The target is a DUF2007 domain-containing protein from Cyanobacteriota.

Target sequence: MSWITLRTTAMRWEAELMEQVLAAHGIPARIVDLGLTSYMGMGSPAALQVQSAHQWAARLLLSPIEEELESAD

Starting minibinder: SKKRVERLAMIVLAPIIDYLKEENPEKAEEVIREAYKLPAASEKTRILTVASALKSVFAEGESEEAKRGYKAAETVERIVLEGMGQ

Predicted complex (target, then binder):
Amino acid sequence: MSWITLRTTAMRWEAELMEQVLAAHGIPARIVDLGLTSYMGMGSPAALQVQSAHQWAARLLLSPIEEELESAD
Amino acid sequence: SKKRVERLAMIVLAPIIDYLKEENPEKAEEVIREAYKLPAASEKTRILTVASALKSVFAEGESEEAKRGYKAAETVERIVLEGMGQ
Repeated sequence: MSWITLRTTAMRWEAELMEQVLAAHGIPARIVDLGLTSYMGMGSPAALQVQSAHQWAARLLLSPIEEELESAD
Repeated sequence: SKKRVERLAMIVLAPIIDYLKEENPEKAEEVIREAYKLPAASEKTRILTVASALKSVFAEGESEEAKRGYKAAETVERIVLEGMGQ
């Protein structure tokens, strides 16, 4: 099993909330800090990762959330 | 429509509330009643009230579902308290 990146987020808290959605449906996820490129005090970019076996289930669970958030702006 | 943290928080909490409604409907009613106890409360305040109540409800549970509910509610509470717009 290899970890793959579902998406990156500008703020770590975004990835944390998405991780909790996946956890509620039994999908393990992890958050990789992308801090080498982060701006001090401005953001904490992160990568939300799942194992490759769960990739499509995770995308299905998150896609309505991503569509709603993108259209809200 | 710039209430990104509040929308994500509700998306996280909704399935946890649905789970609680199935397992203990009386407790779920209490959580919702507490959230609307103050009619002029802000949306952030209501989210925090729900998250805190869910933490309390799930702190006594030993199942994997209760542990996940506690962790999710704790995460929402922390993020919303930190005033996360960024």

All structures and outcomes here are computed predictions, untested by experiment.

## Candidate 1

Does the binder attach better after V5F/I11V/V12Y, all in its first helix?

Prediction: No, it attaches less well. Neither this candidate nor the starting design is placed reliably on the target, so contacts cannot explain the difference. The starting design remains the reference, the best so far.

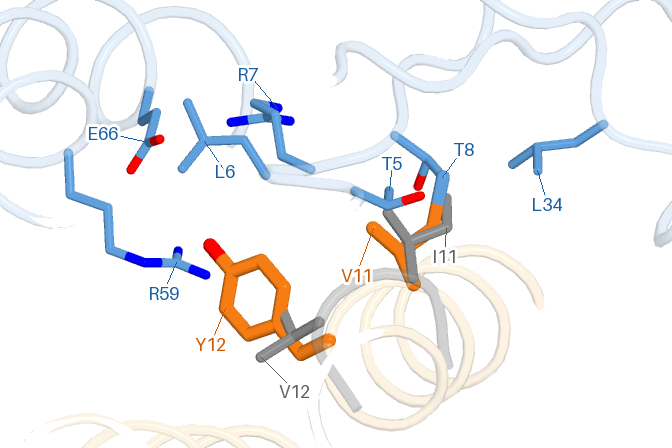
I11V/V12Y near target Arg7, Leu34 and Arg59, with the old binder overlaid on the new pose, old side chains gray, new ones orange and target residues blue. Here and below, any dashes link polar atoms that lie close in one sampled model; only those that persist from model to model count as bonds in the text.

## Candidate 2

How does binding shift, if at all, with L8W in the same helix?

Prediction: It shifts upward. A defined pose appears, with binder Trp8 against target Trp13, Leu17, Met18, Val21, Ile65, Glu66 and Leu69. The large ring plausibly anchors the helix on this mostly hydrophobic patch. This becomes the reference.

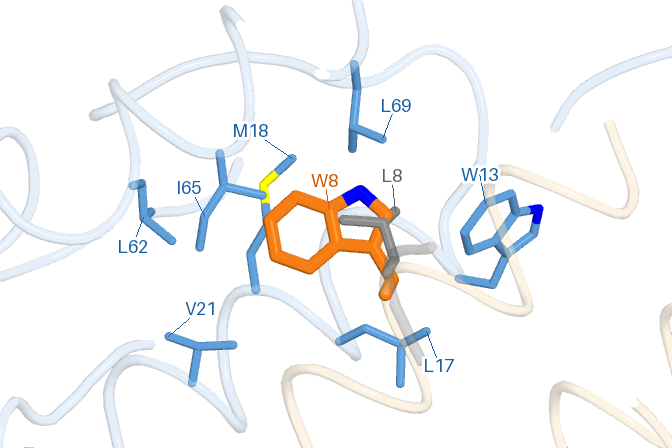
L8W with target Trp13, Leu17, Met18 and Ile65.

## Candidate 3

Is the interaction likely to be reinforced by T75N, in the fourth helix?

Prediction: No, it is likely to be badly undermined. Binder Thr75 rests against target Gln20, and with asparagine the pose becomes uncertain. That single contact hardly explains so large a drop.

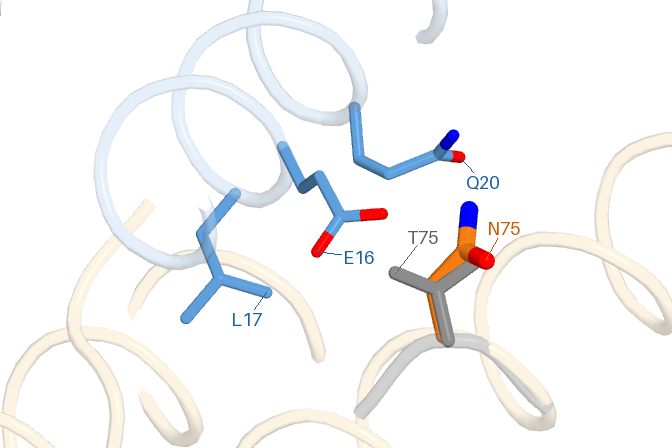
T75N overlaid on the earlier pose, near target Glu16, Leu17 and Gln20.

## Candidate 4

Is W8V/P15S/G83E bad news for binding?

Prediction: No, it is very good news. The pose shifts, and the smaller binder Val8 meets target Trp13, Leu17 and Glu68. Binder Ser15, replacing a proline with no stable contact, touches target Val21 and hydrogen-bonds to His25, including through the backbone. In the fourth helix, binder Glu83 reaches target Trp13, which glycine did not.

Binder Ile11 also gains target Pro64 and Glu68, while binder Val12 trades Gln20 for Val21. No single mutation can take the credit, and all three enter the reference.

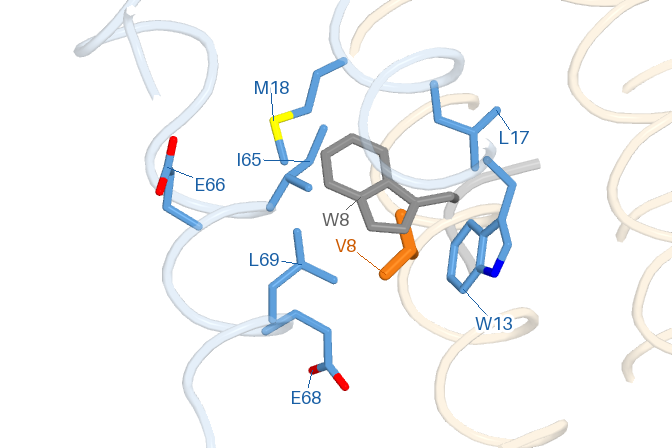
W8V with target Trp13, Leu17 and Glu68.

## Candidate 5

If the binder carried I11L, would its binding get stronger?

Prediction: No, it would stay about the same. Leucine covers target Pro64, Ile65 and Glu68 just as isoleucine does, suggesting that either hydrophobic shape serves. Ile11 stays.

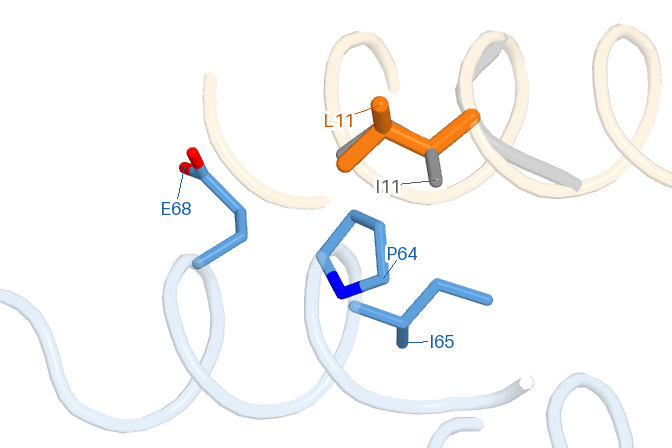
I11L with target Pro64, Ile65 and Glu68.

## Candidate 6

Does the binder attach better after V12A/E62D/T75N?

Prediction: No, about as before. Binder Ala12 only grazes target Leu17, Val21 and Ile65, where valine nestled, and the binder's loop position 62 makes no stable contact either way. Binder Asn75 adds a hydrogen bond to target Gln20, but binder Arg78 loses its salt bridge to Glu16. Gains and losses may cancel, and the reference stands.

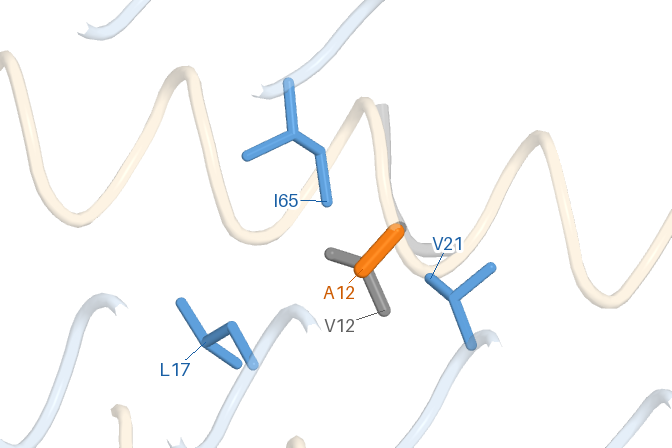
V12A with target Leu17, Val21 and Ile65.

## Candidate 7

How does binding shift with V76Y, in the fourth helix?

Prediction: It shifts sharply downward. Binder Val76 just brushes target Leu17, and with tyrosine no reliable pose remains. There is probably too little room for an aromatic ring.

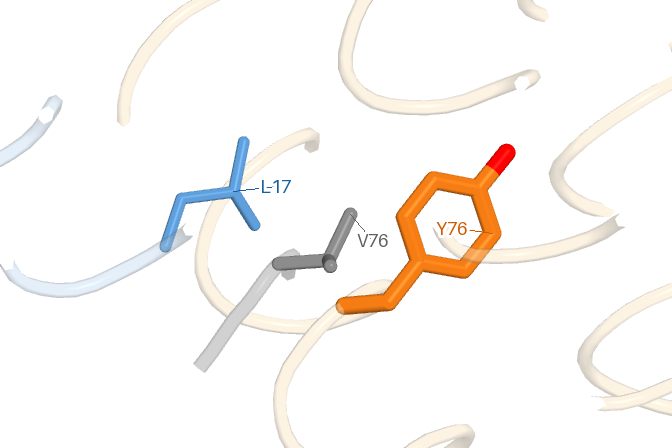
V76Y beside target Leu17.

## Candidate 8

Is the interaction likely to be reinforced by R4A/V8Q/S15P?

Prediction: No, it is likely to be severely undermined, leaving the pose uncertain. Alanine cannot reproduce binder Arg4's side-chain reach to target Leu69, glutamine brings a polar group to target Trp13 and Leu17, and proline lacks serine's hydrogen-bond donors for target His25. Any of these could contribute.

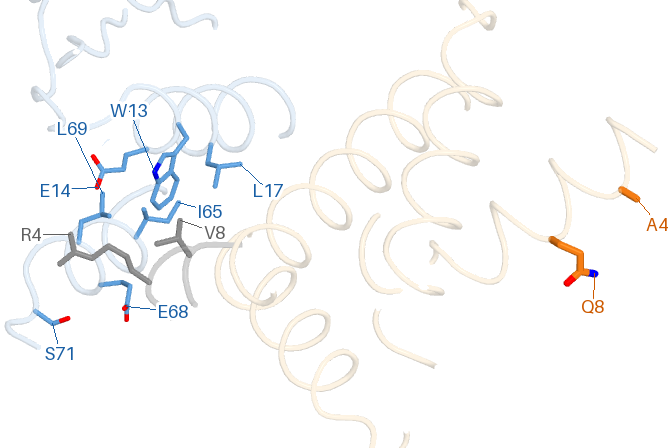
R4A/V8Q overlaid on the earlier pose, near target Trp13, Leu17 and Leu69.

## Candidate 9

Is R4T/S15A/R78T bad news for binding?

Prediction: Yes, very bad news. Binder Thr4 loses arginine's hydrogen bond to the target's Leu69 backbone and only skims the surface. Binder Ala15 keeps target Val21 but loses the bonds to His25, and binder Thr78 gives up the salt bridge to Glu16. Three polar links vanish together, so their separate costs are unknown.

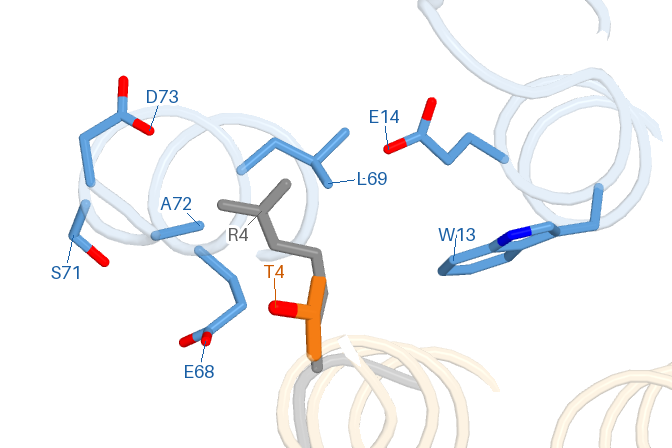
R4T near target Trp13, Leu69 and Ala72.

## Candidate 10

If the binder carried R4H/R7E/V12R, would its binding get stronger?

Prediction: No, it would weaken greatly, with no dependable pose. Binder Arg7 forms salt bridges with target Glu68 and Asp73, which glutamate would probably repel. Binder Arg12 brings a charge to the target's hydrophobic Leu17, Val21 and Ile65, and binder His4 may fall short of the Leu69 backbone. The causes cannot be separated.

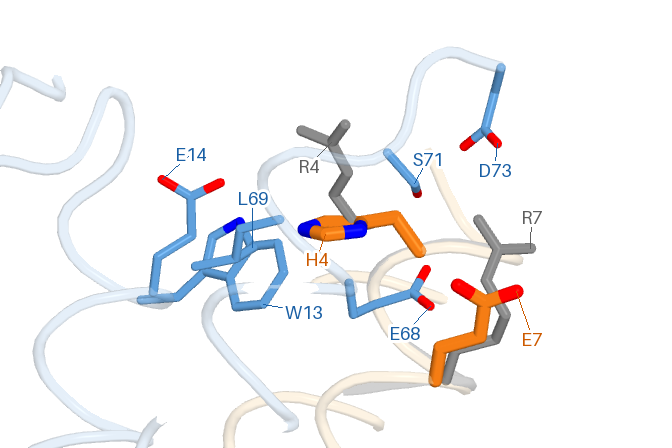
R4H/R7E overlaid on the earlier pose, near target Glu68, Leu69 and Asp73.

## Candidate 11

Does the binder attach better after Y19A, in the first helix?

Prediction: Yes, it attaches better. Binder Tyr19 leans on target His25, whereas alanine touches both Ala24 and His25. Binder Val76 also settles against target Leu17. Removing the ring may let the surfaces sit closer. This becomes the reference.

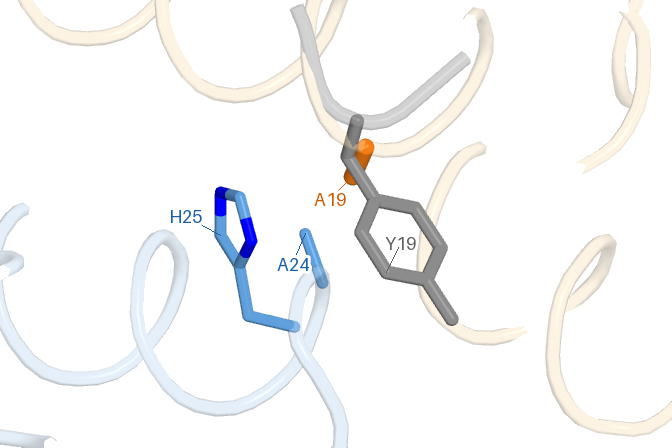
Y19A with target Ala24 and His25.

## Candidate 12

How does binding shift with K37A, in a binder loop?

Prediction: It doesn't shift appreciably. Neither lysine nor alanine makes lasting contact with the target, which probably explains the indifference. Lys37 stays.

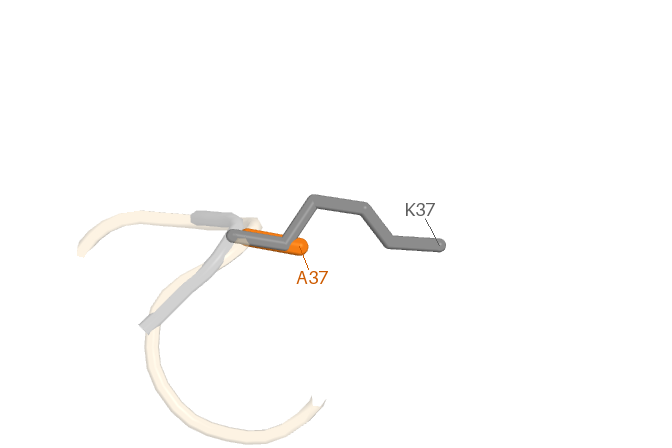
K37A, with no target residue near enough to draw.

## Candidate 13

Is the interaction likely to be reinforced by T75N on the present reference?

Prediction: No, it is likely left as is. Binder Asn75 adds a hydrogen bond to target Gln20, while binder Ile79 loses contact with Trp13. The same mutation is very costly in candidate 3, so its effect seems to depend on the surrounding interface. Thr75 stays.

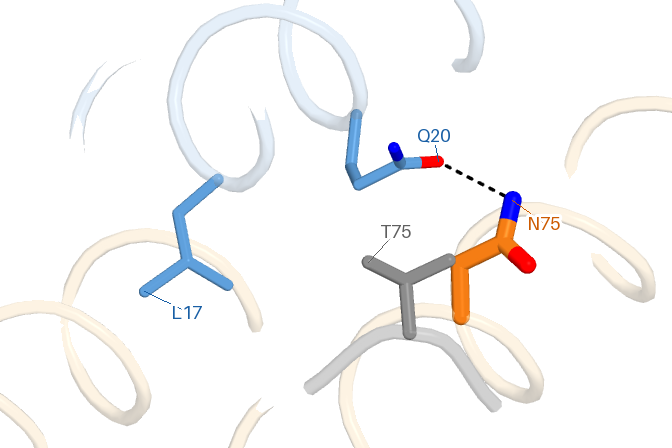
T75N with target Leu17 and Gln20.

## Candidate 14

Is S1Y/R4H/V5Y, at the binder's N-terminal end, bad news for binding?

Prediction: Yes, very bad news. Binder Tyr1 loses serine's faint touch on target Asp73. Binder Arg4, which now hydrogen-bonds to the target's Ser71 backbone, gives way to a histidine lying against Glu68 and Ala72. Binder Tyr5 meets target Trp13, as valine does.

The pose shifts, and the binder's fourth helix loses contacts with target Ala23 and Leu17. The added rings may displace the binder, though no one mutation is isolated.

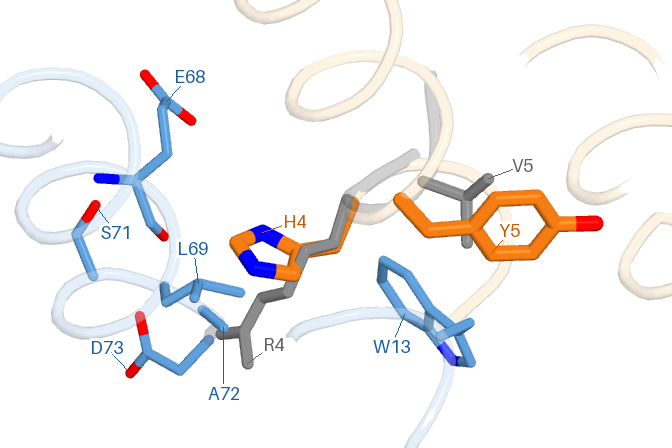
R4H/V5Y with target Trp13, Glu68, Ser71 and Ala72.

## Candidate 15

If the binder carried R4L, would its binding get stronger?

Prediction: No, it would stay about the same. Binder Leu4 exchanges the hydrogen bond to target Ser71 for nonpolar contact with Trp13, Leu69 and Ala72. Arginine therefore looks replaceable, which cautions against blaming position 4 alone for earlier drops. Arg4 stays.

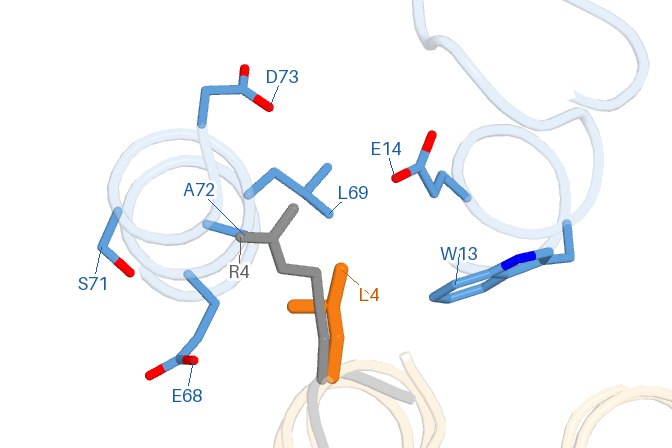
R4L with target Trp13, Leu69 and Ala72.

## Candidate 16

Does the binder attach better after V12A alone?

Prediction: No, about as before. Binder Ala12 loses target Leu17 and only brushes Val21 and Ile65. Binder Val8 picks up Leu17, perhaps compensating. Val12 stays.

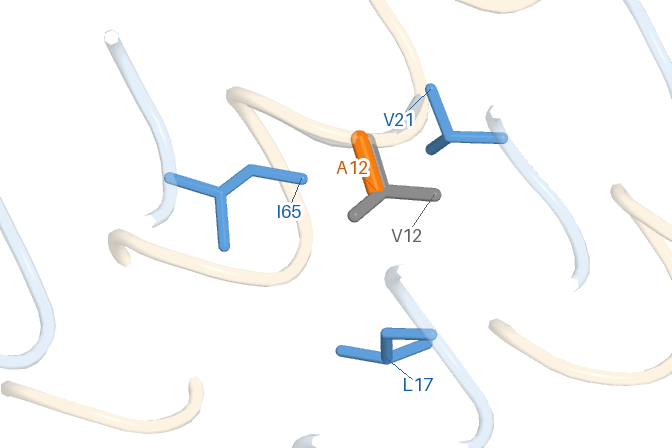
V12A with target Leu17, Val21 and Ile65.

## What the target asks of a binder

The best design is candidate 11, which carries L8V/P15S/Y19A/G83E and is predicted to bind far better than the start.

Final sequence: SKKRVERVAMIVLASIIDALKEENPEKAEEVIREAYKLPAASEKTRILTVASALKSVFAEGESEEAKRGYKAAETVERIVLEEMGQ

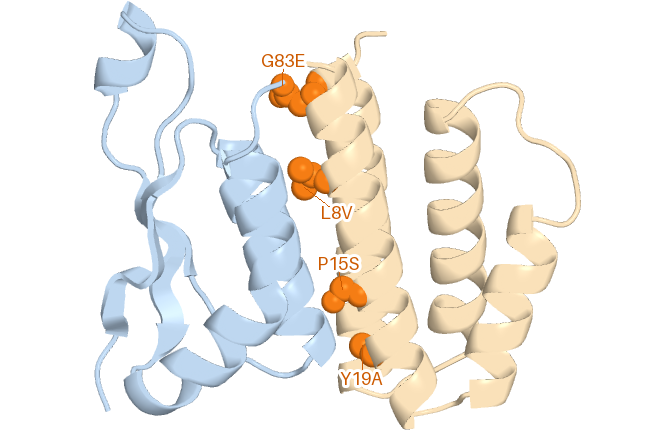
The final complex, with the target pale blue, the binder pale orange and side chains that differ from the start as orange spheres.

The predictions favor two binder helices covering the target's hydrophobic Trp13, Leu17, Val21 and Ile65 with modest aliphatic side chains. The first helix supplies Val5, Val8, Ile11 and Val12, and tolerates leucine at 11 or alanine at 12. The fourth supplies Val76 and Ile79, with Glu83 on target Trp13 and Ala72 and Thr75 on target Gln20.

Around this patch, the favored design has polar partners: binder Ser15 for target His25, Arg7 for Glu68 and Asp73, Arg78 for Glu16, and Arg68 for the Ala23 backbone. None is tested alone. Binder position 4 accepts arginine or leucine, and position 19 does better with alanine than tyrosine.

The predictions argue against tyrosine at binder position 76. Less certainly, since these come only in combinations, they disfavor glutamine at 8, arginine at 12, glutamate at 7, aromatic rings crowding the N-terminal end, and loss of the Ser15 hydrogen bonds.